Biochemist: The target is the Knr4/Smi1-like domain-containing protein from Arenicella chitinivorans.

Target sequence: MKQIDKIIDDLKHKYSTVEVGKGVDELELKSVEKKLSVTFPADYKYFLMKYGYLASDGPDILGLGCDPDYDEYYSMLFFTLYDRNGEVPTFFTPRPANTVIVGAYGGGGHFFLHCEESSRSGAVELLLDELNGKPDKLKWQSFTEYLAHYA

Starting minibinder: ESIVKQHREEIFEYFARLDELGEEINELIENGESFDETFDEMLDTINEFEELLEELYEQVSERASKKMIKVYQDQAAFYARLLEEVEADYG

This is the structural model for those sequences.
Amino acid sequence: MKQIDKIIDDLKHKYSTVEVGKGVDELELKSVEKKLSVTFPADYKYFLMKYGYLASDGPDILGLGCDPDYDEYYSMLFFTLYDRNGEVPTFFTPRPANTVIVGAYGGGGHFFLHCEESSRSGAVELLLDELNGKPDKLKWQSFTEYLAHYA
Amino acid sequence: ESIVKQHREEIFEYFARLDELGEEINELIENGESFDETFDEMLDTINEFEELLEELYEQVSERASKKMIKVYQDQAAFYARLLEEVEADYG
């Protein structure tokens, strides 16, 4: 996972206010996988365990290890549950199975990471908030590729 | 607990109400009935919600809280765009 470390380092040089968390241990990660009924791809697991989440004046990468009382904005767990519970405007019915939210799109929508045990695992796609819920065509083949596009 | 988190239930009640009003407008359009009264109520509800969110934004200083309020503001603006489309298509 040296590629993720390099990308994070590049982001710290590109943006003036990049902050990362402390990460989470494997027990917390497995607990979250069970709660969300997903299997995180290996590169996202590495990011969650080493960095937790990323906050900046550019991109924010949602993850784990945030303060639940003050920093829920950076929580992938909170946003994924929030969305699954129907507490955002519904654009697609149903939501893509085995996905988690890794970022918010400022024009209305969210970035979804596929966390299934299939060949599609690790893809990231933008799903827009539109009448009738049309998917956008933006897609990355992995979390690493998604993270790199900000660098 | 952040101020934004303290107001979560009220914020989610606004979203639930806006969903109900939007569904009612869709039913009225489908039935060929006037939706003017429901449209006005939805617009008033959006304005009340936006005022609450702006008030909360002025009360907080934390970056995460400000970003969370912005998420809610963007979601409220989505409902406003739905009303604009209704007016353009059926007004």
């Amino acid at each position: 996972m040296k590629q993720i470390d390099k990308i994070i380092d590049d982001l710290k040089h590109k943006y003036s206010t990049v902050e990362v968390g402390k990460g989470v241990d494997e027990l917390e990660l497995k607990s979250v996988e069970k709660k969300l009924s997903v299997t995180f791809p290996a590169d996202y697991k590495y990011f969650l365990m080493k960095y937790g989440y990323l906050a900046s004046d550019g991109p924010d990468i949602l993850g784990l290890g945030c303060d639940p009382d003050y920093d829920e904005y950076y929580s992938m767990l909170f946003f994924t549950l929030y969305d699954r519970n129907g507490e955002v405007p519904t654009f697609f019915t149903p939501r893509p199975a085995n996905t988690v939210i890794v970022g918010a799109y400022g024009g209305g929508g969210h970035f979804f990471l596929h966390c299934e045990e299939s060949s599609r695992s690790g893809a990231v796609e933008l799903l827009l908030d539109e009448l009738n819920g049309k998917p956008d065509k933006l897609k990355w083949q992995s979390f690493t590729e998604y993270l790199a596009h900000y660098a | 607990e952040s101020i934004v988190k303290q107001h979560r239930e009220e914020i989610f009640e606004y979203f639930a109400r806006l969903d109900e009003l939007g569904e009612e407008i869709n039913e009225l359009i489908e039935n060929g009935e006037s939706f003017d009264e429901t449209f006005d109520e939805m617009l008033d509800t959006i304005n009340e919600f936006e005022e609450l969110l702006e008030e909360l934004y002025e009360q907080v200083s934390e970056r995460a809280s400000k970003k969370m309020i912005k998420v809610y503001q963007d979601q409220a603006a989505f409902y406003a765009r739905l009303l604009e489309e209704v007016e353009a298509d059926y007004g």

Structural biologist: All structures and outcomes here are model predictions rather than experimental measurements.

Biochemist: What happens with A64→P, S65→G and L82→M in the binder?

Structural biologist: The modelled interface deteriorates sharply, and the binder cannot be placed reliably. In the template, A64 rests against target D71 and Y74, S65 grazes target Y70, and L82 meets target L131. Proline and glycine side by side may destabilize helix 3, though no mutation is tested separately.

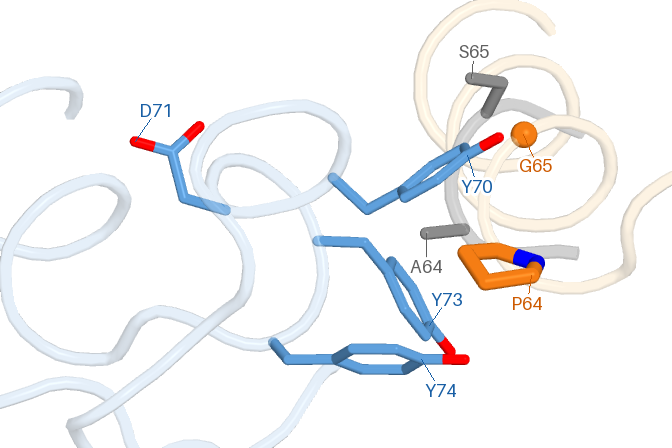
A64→P and S65→G near target Y70, D71, Y73 and Y74, with old side chains gray, new ones orange and target residues blue. Only one of the repeated predictions is pictured each time, with dashes for its possible hydrogen bonds; the text follows the consensus of the predictions, so the two can differ.

Biochemist: And Y72→Q with F78→L?

Structural biologist: Computed binding drops steeply, with no dependable pose. Binder Y72 only brushes target Y82, but binder F78 lies against target P89, F91, D129 and E130. Leucine may be too small to replace that ring, although the loss of the tyrosine could matter too.

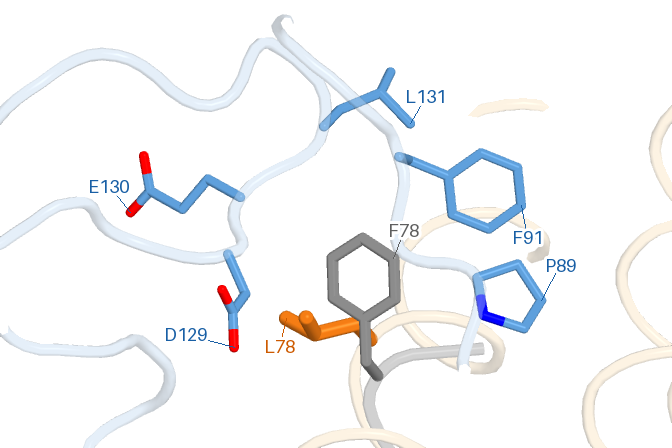
F78→L beside target P89, F91, D129, E130 and L131.

Biochemist: How about R8→D, A64→G and L82→N?

Structural biologist: That variant is far inferior by the score, and its placement is uncertain. Binder R8, on helix 1, forms a salt bridge with target E72, which aspartate would be expected to repel. Glycine also favors helices less than alanine does, and asparagine is a polar partner for target L131. Any of these could contribute.

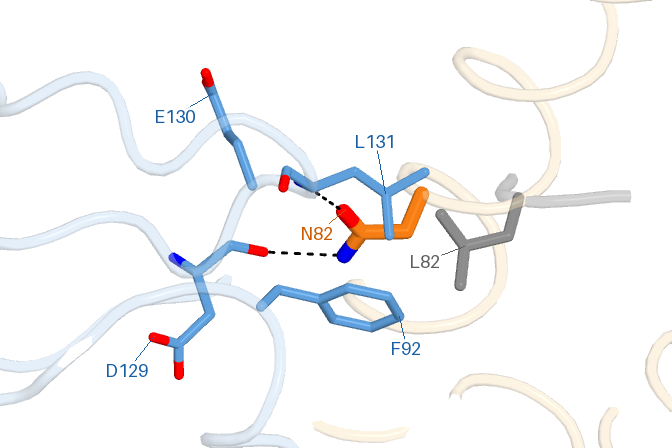
L82→N near target F92, D129, E130 and L131.

Biochemist: What do R8→N, Y79→P and L82→G do?

Structural biologist: The modelled interface deteriorates badly, leaving no trustworthy pose. The mutations remove the charge facing target E72, the ring against target P89 and the side chain touching target L131. Proline also lacks the backbone NH that a helix needs, so the fold itself may suffer.

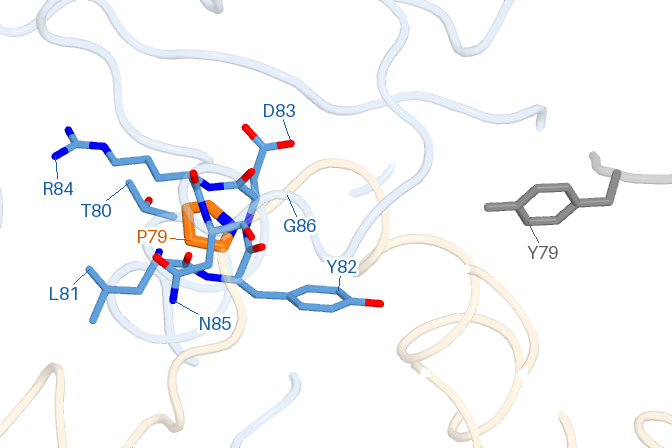
Y79→P, with the variant laid onto the template's pose, near target residues T80 through G86.

Biochemist: What about D74→N alone?

Structural biologist: Computed binding goes up, and this becomes the template. On helix 3, binder D74 hardly reaches target G106, whereas N74 hydrogen-bonds to its backbone and sits against target G108. The amide can donate a hydrogen bond, which aspartate cannot, and that probably suits this glycine-rich stretch. Binder D19 also gains contact with target T90, and binder F78 with target F92.

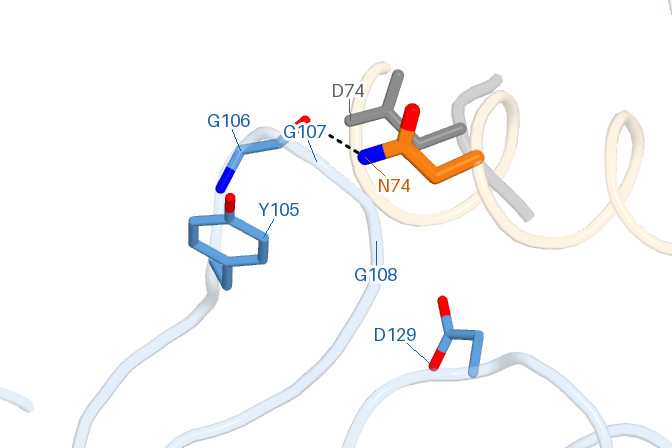
D74→N beside target Y105, G106, G107, G108 and D129.

Biochemist: And D19→E?

Structural biologist: Computed binding is essentially unchanged, so the template stays. The longer side chain on helix 1 trades contact with target T90 for contact with target F91, apparently an even exchange.

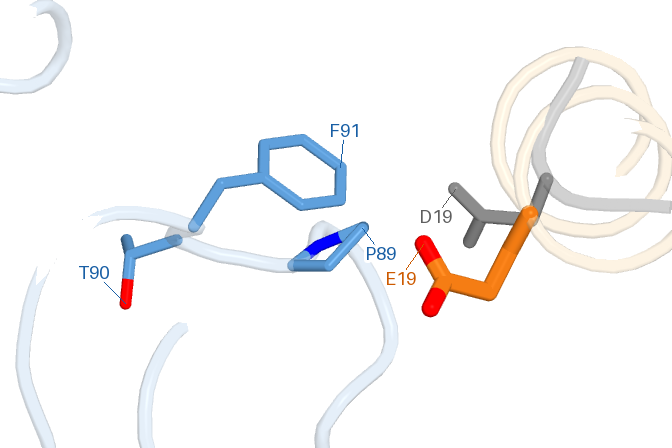
D19→E near target P89, T90 and F91.

Biochemist: Suppose D19→E comes with E1→M and E62→R?

Structural biologist: The modelled interface improves, and all three carry forward. Binder M1 keeps the backbone hydrogen bond to target Y70 while removing a negative charge near target D69. In the loop before helix 3, E62 only skims target Y70, but R62 lies against it and forms a salt bridge with target D71. Binder R81 also gains a hydrogen bond to the backbone of target D129.

Binder E19 makes only glancing contacts and was neutral alone. I therefore infer that the other two mutations help by better matching this acidic target loop, though I cannot separate their effects.

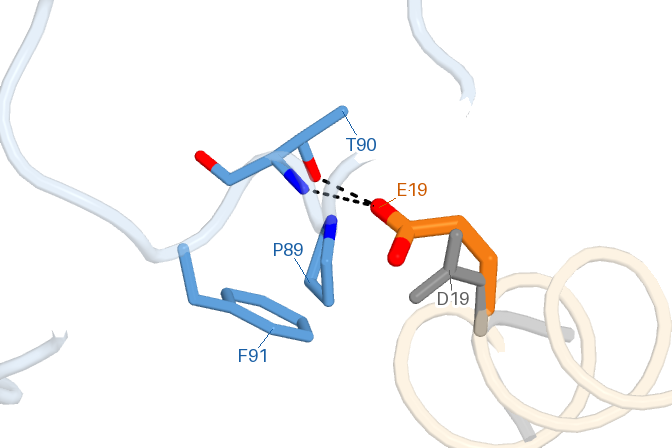
D19→E alongside target P89, T90 and F91.

Biochemist: How does R17→E with D89→N fare?

Structural biologist: It is inferior to the template by the score. Neither binder position has a lasting target contact, before or after. Elsewhere, binder R63 and N74 lose hydrogen bonds to the backbone of target T17 and G106, respectively, but the contacts don't reveal why.

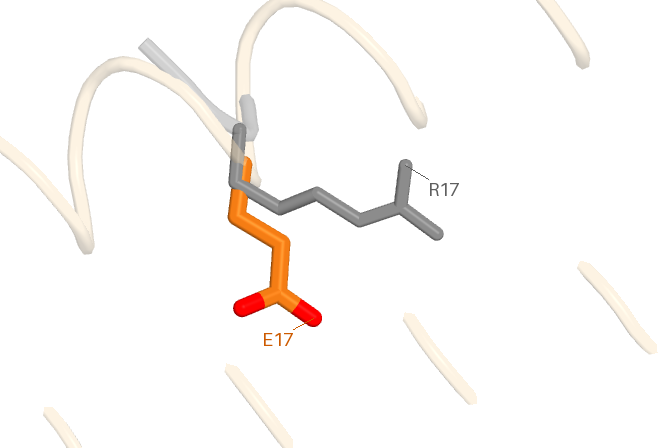
R17→E, with no target residue close enough to be drawn.

Biochemist: And E19→N with D89→N?

Structural biologist: Computed binding goes up, making this the template. Where binder E19 only grazed the target, N19 nestles against target T90 and hydrogen-bonds to its backbone. Binder E23 and Q75 also gain contacts along that loop. A short, neutral amide seems to fit here. Binder N89 still has no steady partner, so N19 is the likelier cause, but it is not isolated.

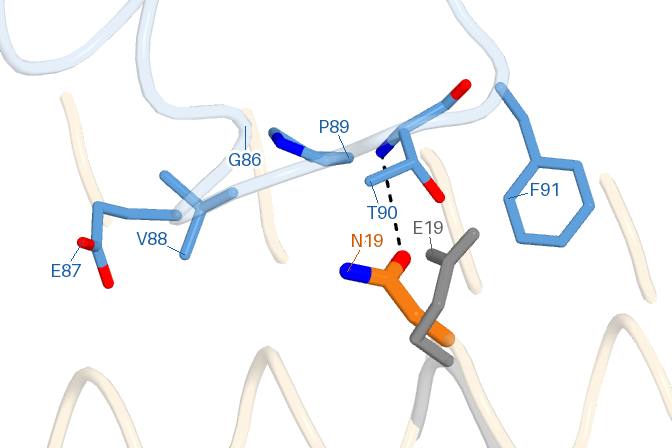
E19→N beside target residues G86 through F91.

Biochemist: What does S2→N do?

Structural biologist: The modelled interface deteriorates, so serine stays. Both residues touch target Y70 and hydrogen-bond to the backbone of target D69, but N2 loses the additional backbone-to-backbone bond with D69. The smaller serine may let the binder's N-terminus approach more closely.

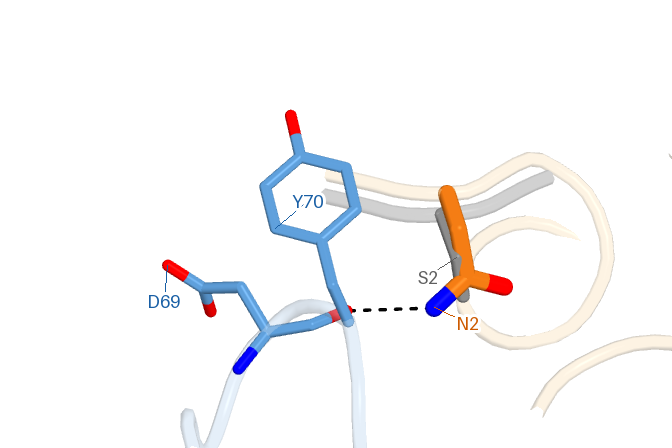
S2→N next to target D69 and Y70.

Biochemist: How about F12→Q and Q75→R?

Structural biologist: Computed binding goes down. Binder F12 touches target Y82 and E87, while Q12 keeps only E87. Binder R75 gains a salt bridge with target D129 and a hydrogen bond to target H110, but gives up Q75's hydrogen bond to Y82 and approaches the like-charged target R95. Binder N19 also loses target T90. Both mutations abandon Y82, which may cost more than the new bonds return.

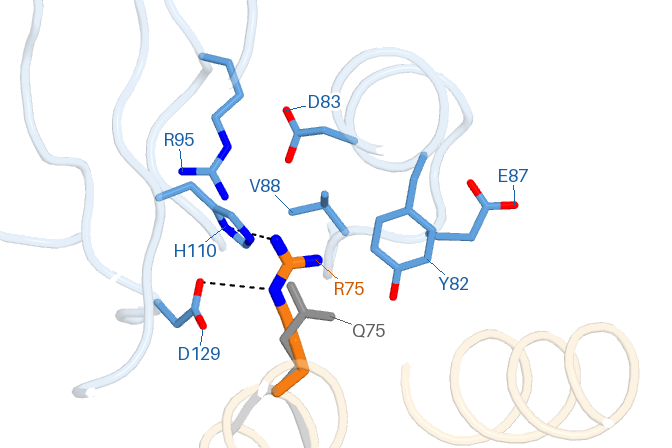
Q75→R among target Y82, D83, E87, V88, R95, H110 and D129.

Biochemist: What comes of R8→A, N19→I and E85→K?

Structural biologist: The variant is much inferior by the score and has no reliable placement. Alanine cannot replace binder R8's salt bridge to target E72, and isoleucine's side chain cannot hydrogen-bond to target T90. Binder E85 had only marginal contact with target L131. The individual costs are unknown.

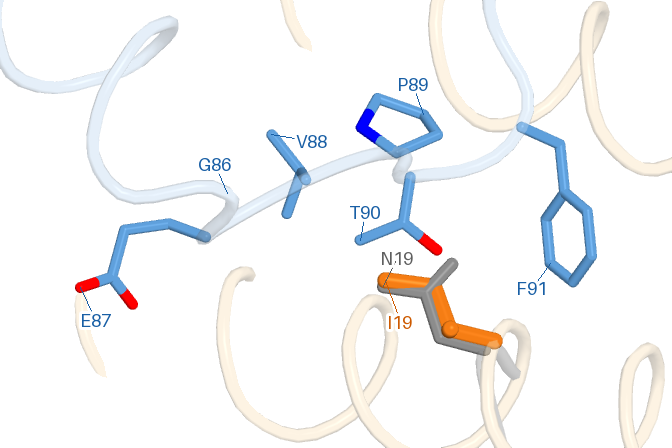
N19→I, with the variant laid onto the template's pose, near target residues G86 through F91.

Biochemist: And F15→M with K67→Q?

Structural biologist: The modelled interface deteriorates. On helix 1, F15 rests on target P89, while M15 touches target V88 instead. On helix 3, K67 forms a salt bridge with target D60 and hydrogen-bonds to the backbone of target S56, whereas Q67 retains only the contact with target Y73. Binder R63 picks up D60, but binder N19 and E23 lose target T90 and F91. The ring, the charge or both may be needed.

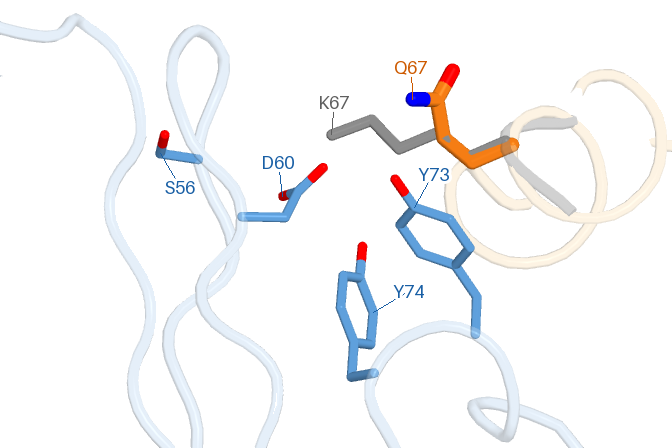
K67→Q near target S56, D60, Y73 and Y74.

Biochemist: What about K5→Y, R8→Q and Y79→L?

Structural biologist: Computed binding falls a long way. Binder Y5 hydrogen-bonds to target E72, but K5's salt bridge to target D69 and its bond to the backbone of target P68 are gone. Binder Q8 loses the E72 salt bridge and scarcely reaches target F78, and binder S2 loses contacts too. Binder L79 keeps target P89 and adds target F91, so I suspect the two lost positive charges. Every variant replacing R8 has fared much worse, though always with other mutations present.

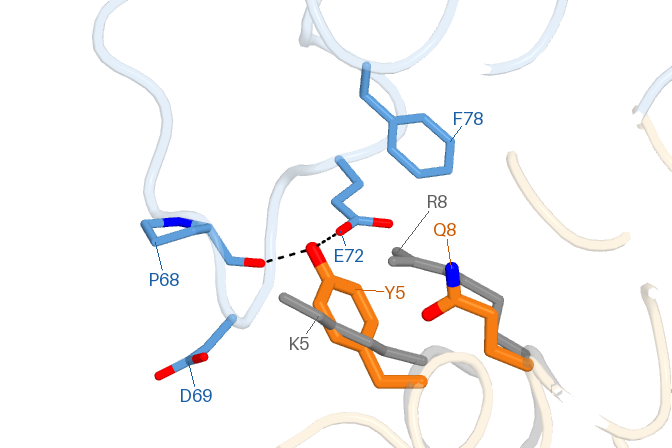
K5→Y and R8→Q facing target P68, D69, E72 and F78.

Biochemist: And R63→H alone?

Structural biologist: The modelled interface deteriorates severely, with no credible pose. From the start of helix 3, binder R63 hydrogen-bonds to the side chain and backbone of target T17 and to the backbone of target S56. Histidine is shorter and mostly uncharged, and probably cannot span those partners.

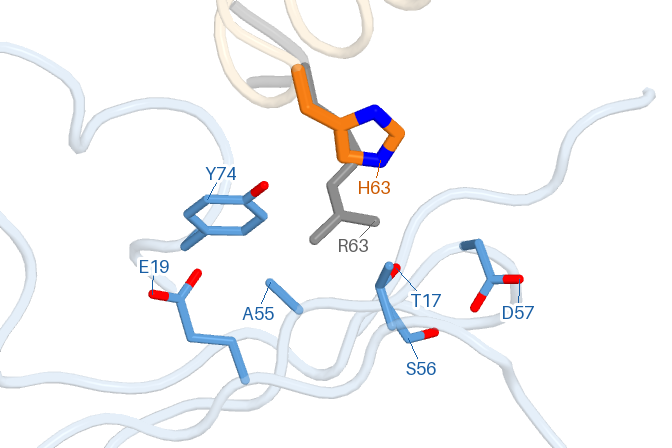
R63→H near target T17, E19, A55, S56, D57 and Y74.

Biochemist: Which design is best overall?

Structural biologist: It is the template established by E19→N with D89→N. Relative to the start, it carries E1→M, D19→N, E62→R, D74→N and D89→N. It is far superior by the score, and its interface is predicted with confidence.

Final sequence: MSIVKQHREEIFEYFARLNELGEEINELIENGESFDETFDEMLDTINEFEELLEELYEQVSRRASKKMIKVYQNQAAFYARLLEEVEANYG

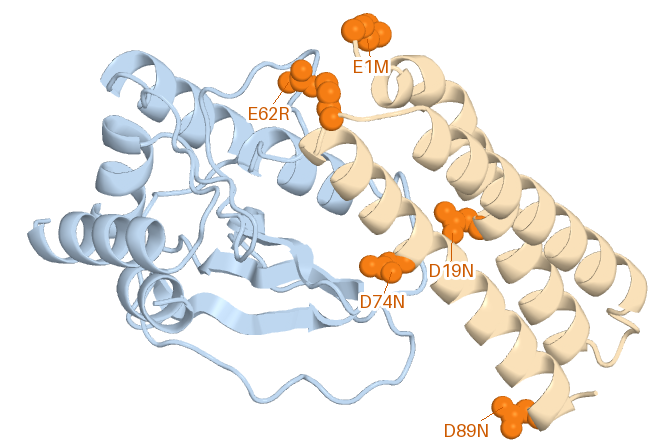
The whole final complex, with the target pale blue, the binder pale orange and side chains that differ from the start as orange spheres.

Biochemist: So what does this target want from a binder?

Structural biologist: The predictions favor positive side chains facing its acidic residues: binder K5, R8, R62 and K67 pair with target D69, E72, D71 and D60, respectively. They also favor arginine at binder position 63, a small serine at 2, and neutral amides at 74, 19 and 75, which hydrogen-bond to target G106, T90 and Y82.

The nonpolar contacts come from binder M68 and V71 against target Y73 and F79, and from binder F12, F15, F78, Y79 and L82 along the surface running from target Y82 through P89 and F91 to L131. The evidence is clearest for binder S2, R63 and N74, where single mutations isolate the effect.

The predictions argue against removing those positive charges, placing acids beside the target's acidic loop, shrinking the nonpolar side chains, or putting proline or glycine into helix 3. A new salt bridge is also no guarantee of better computed binding when existing contacts are lost.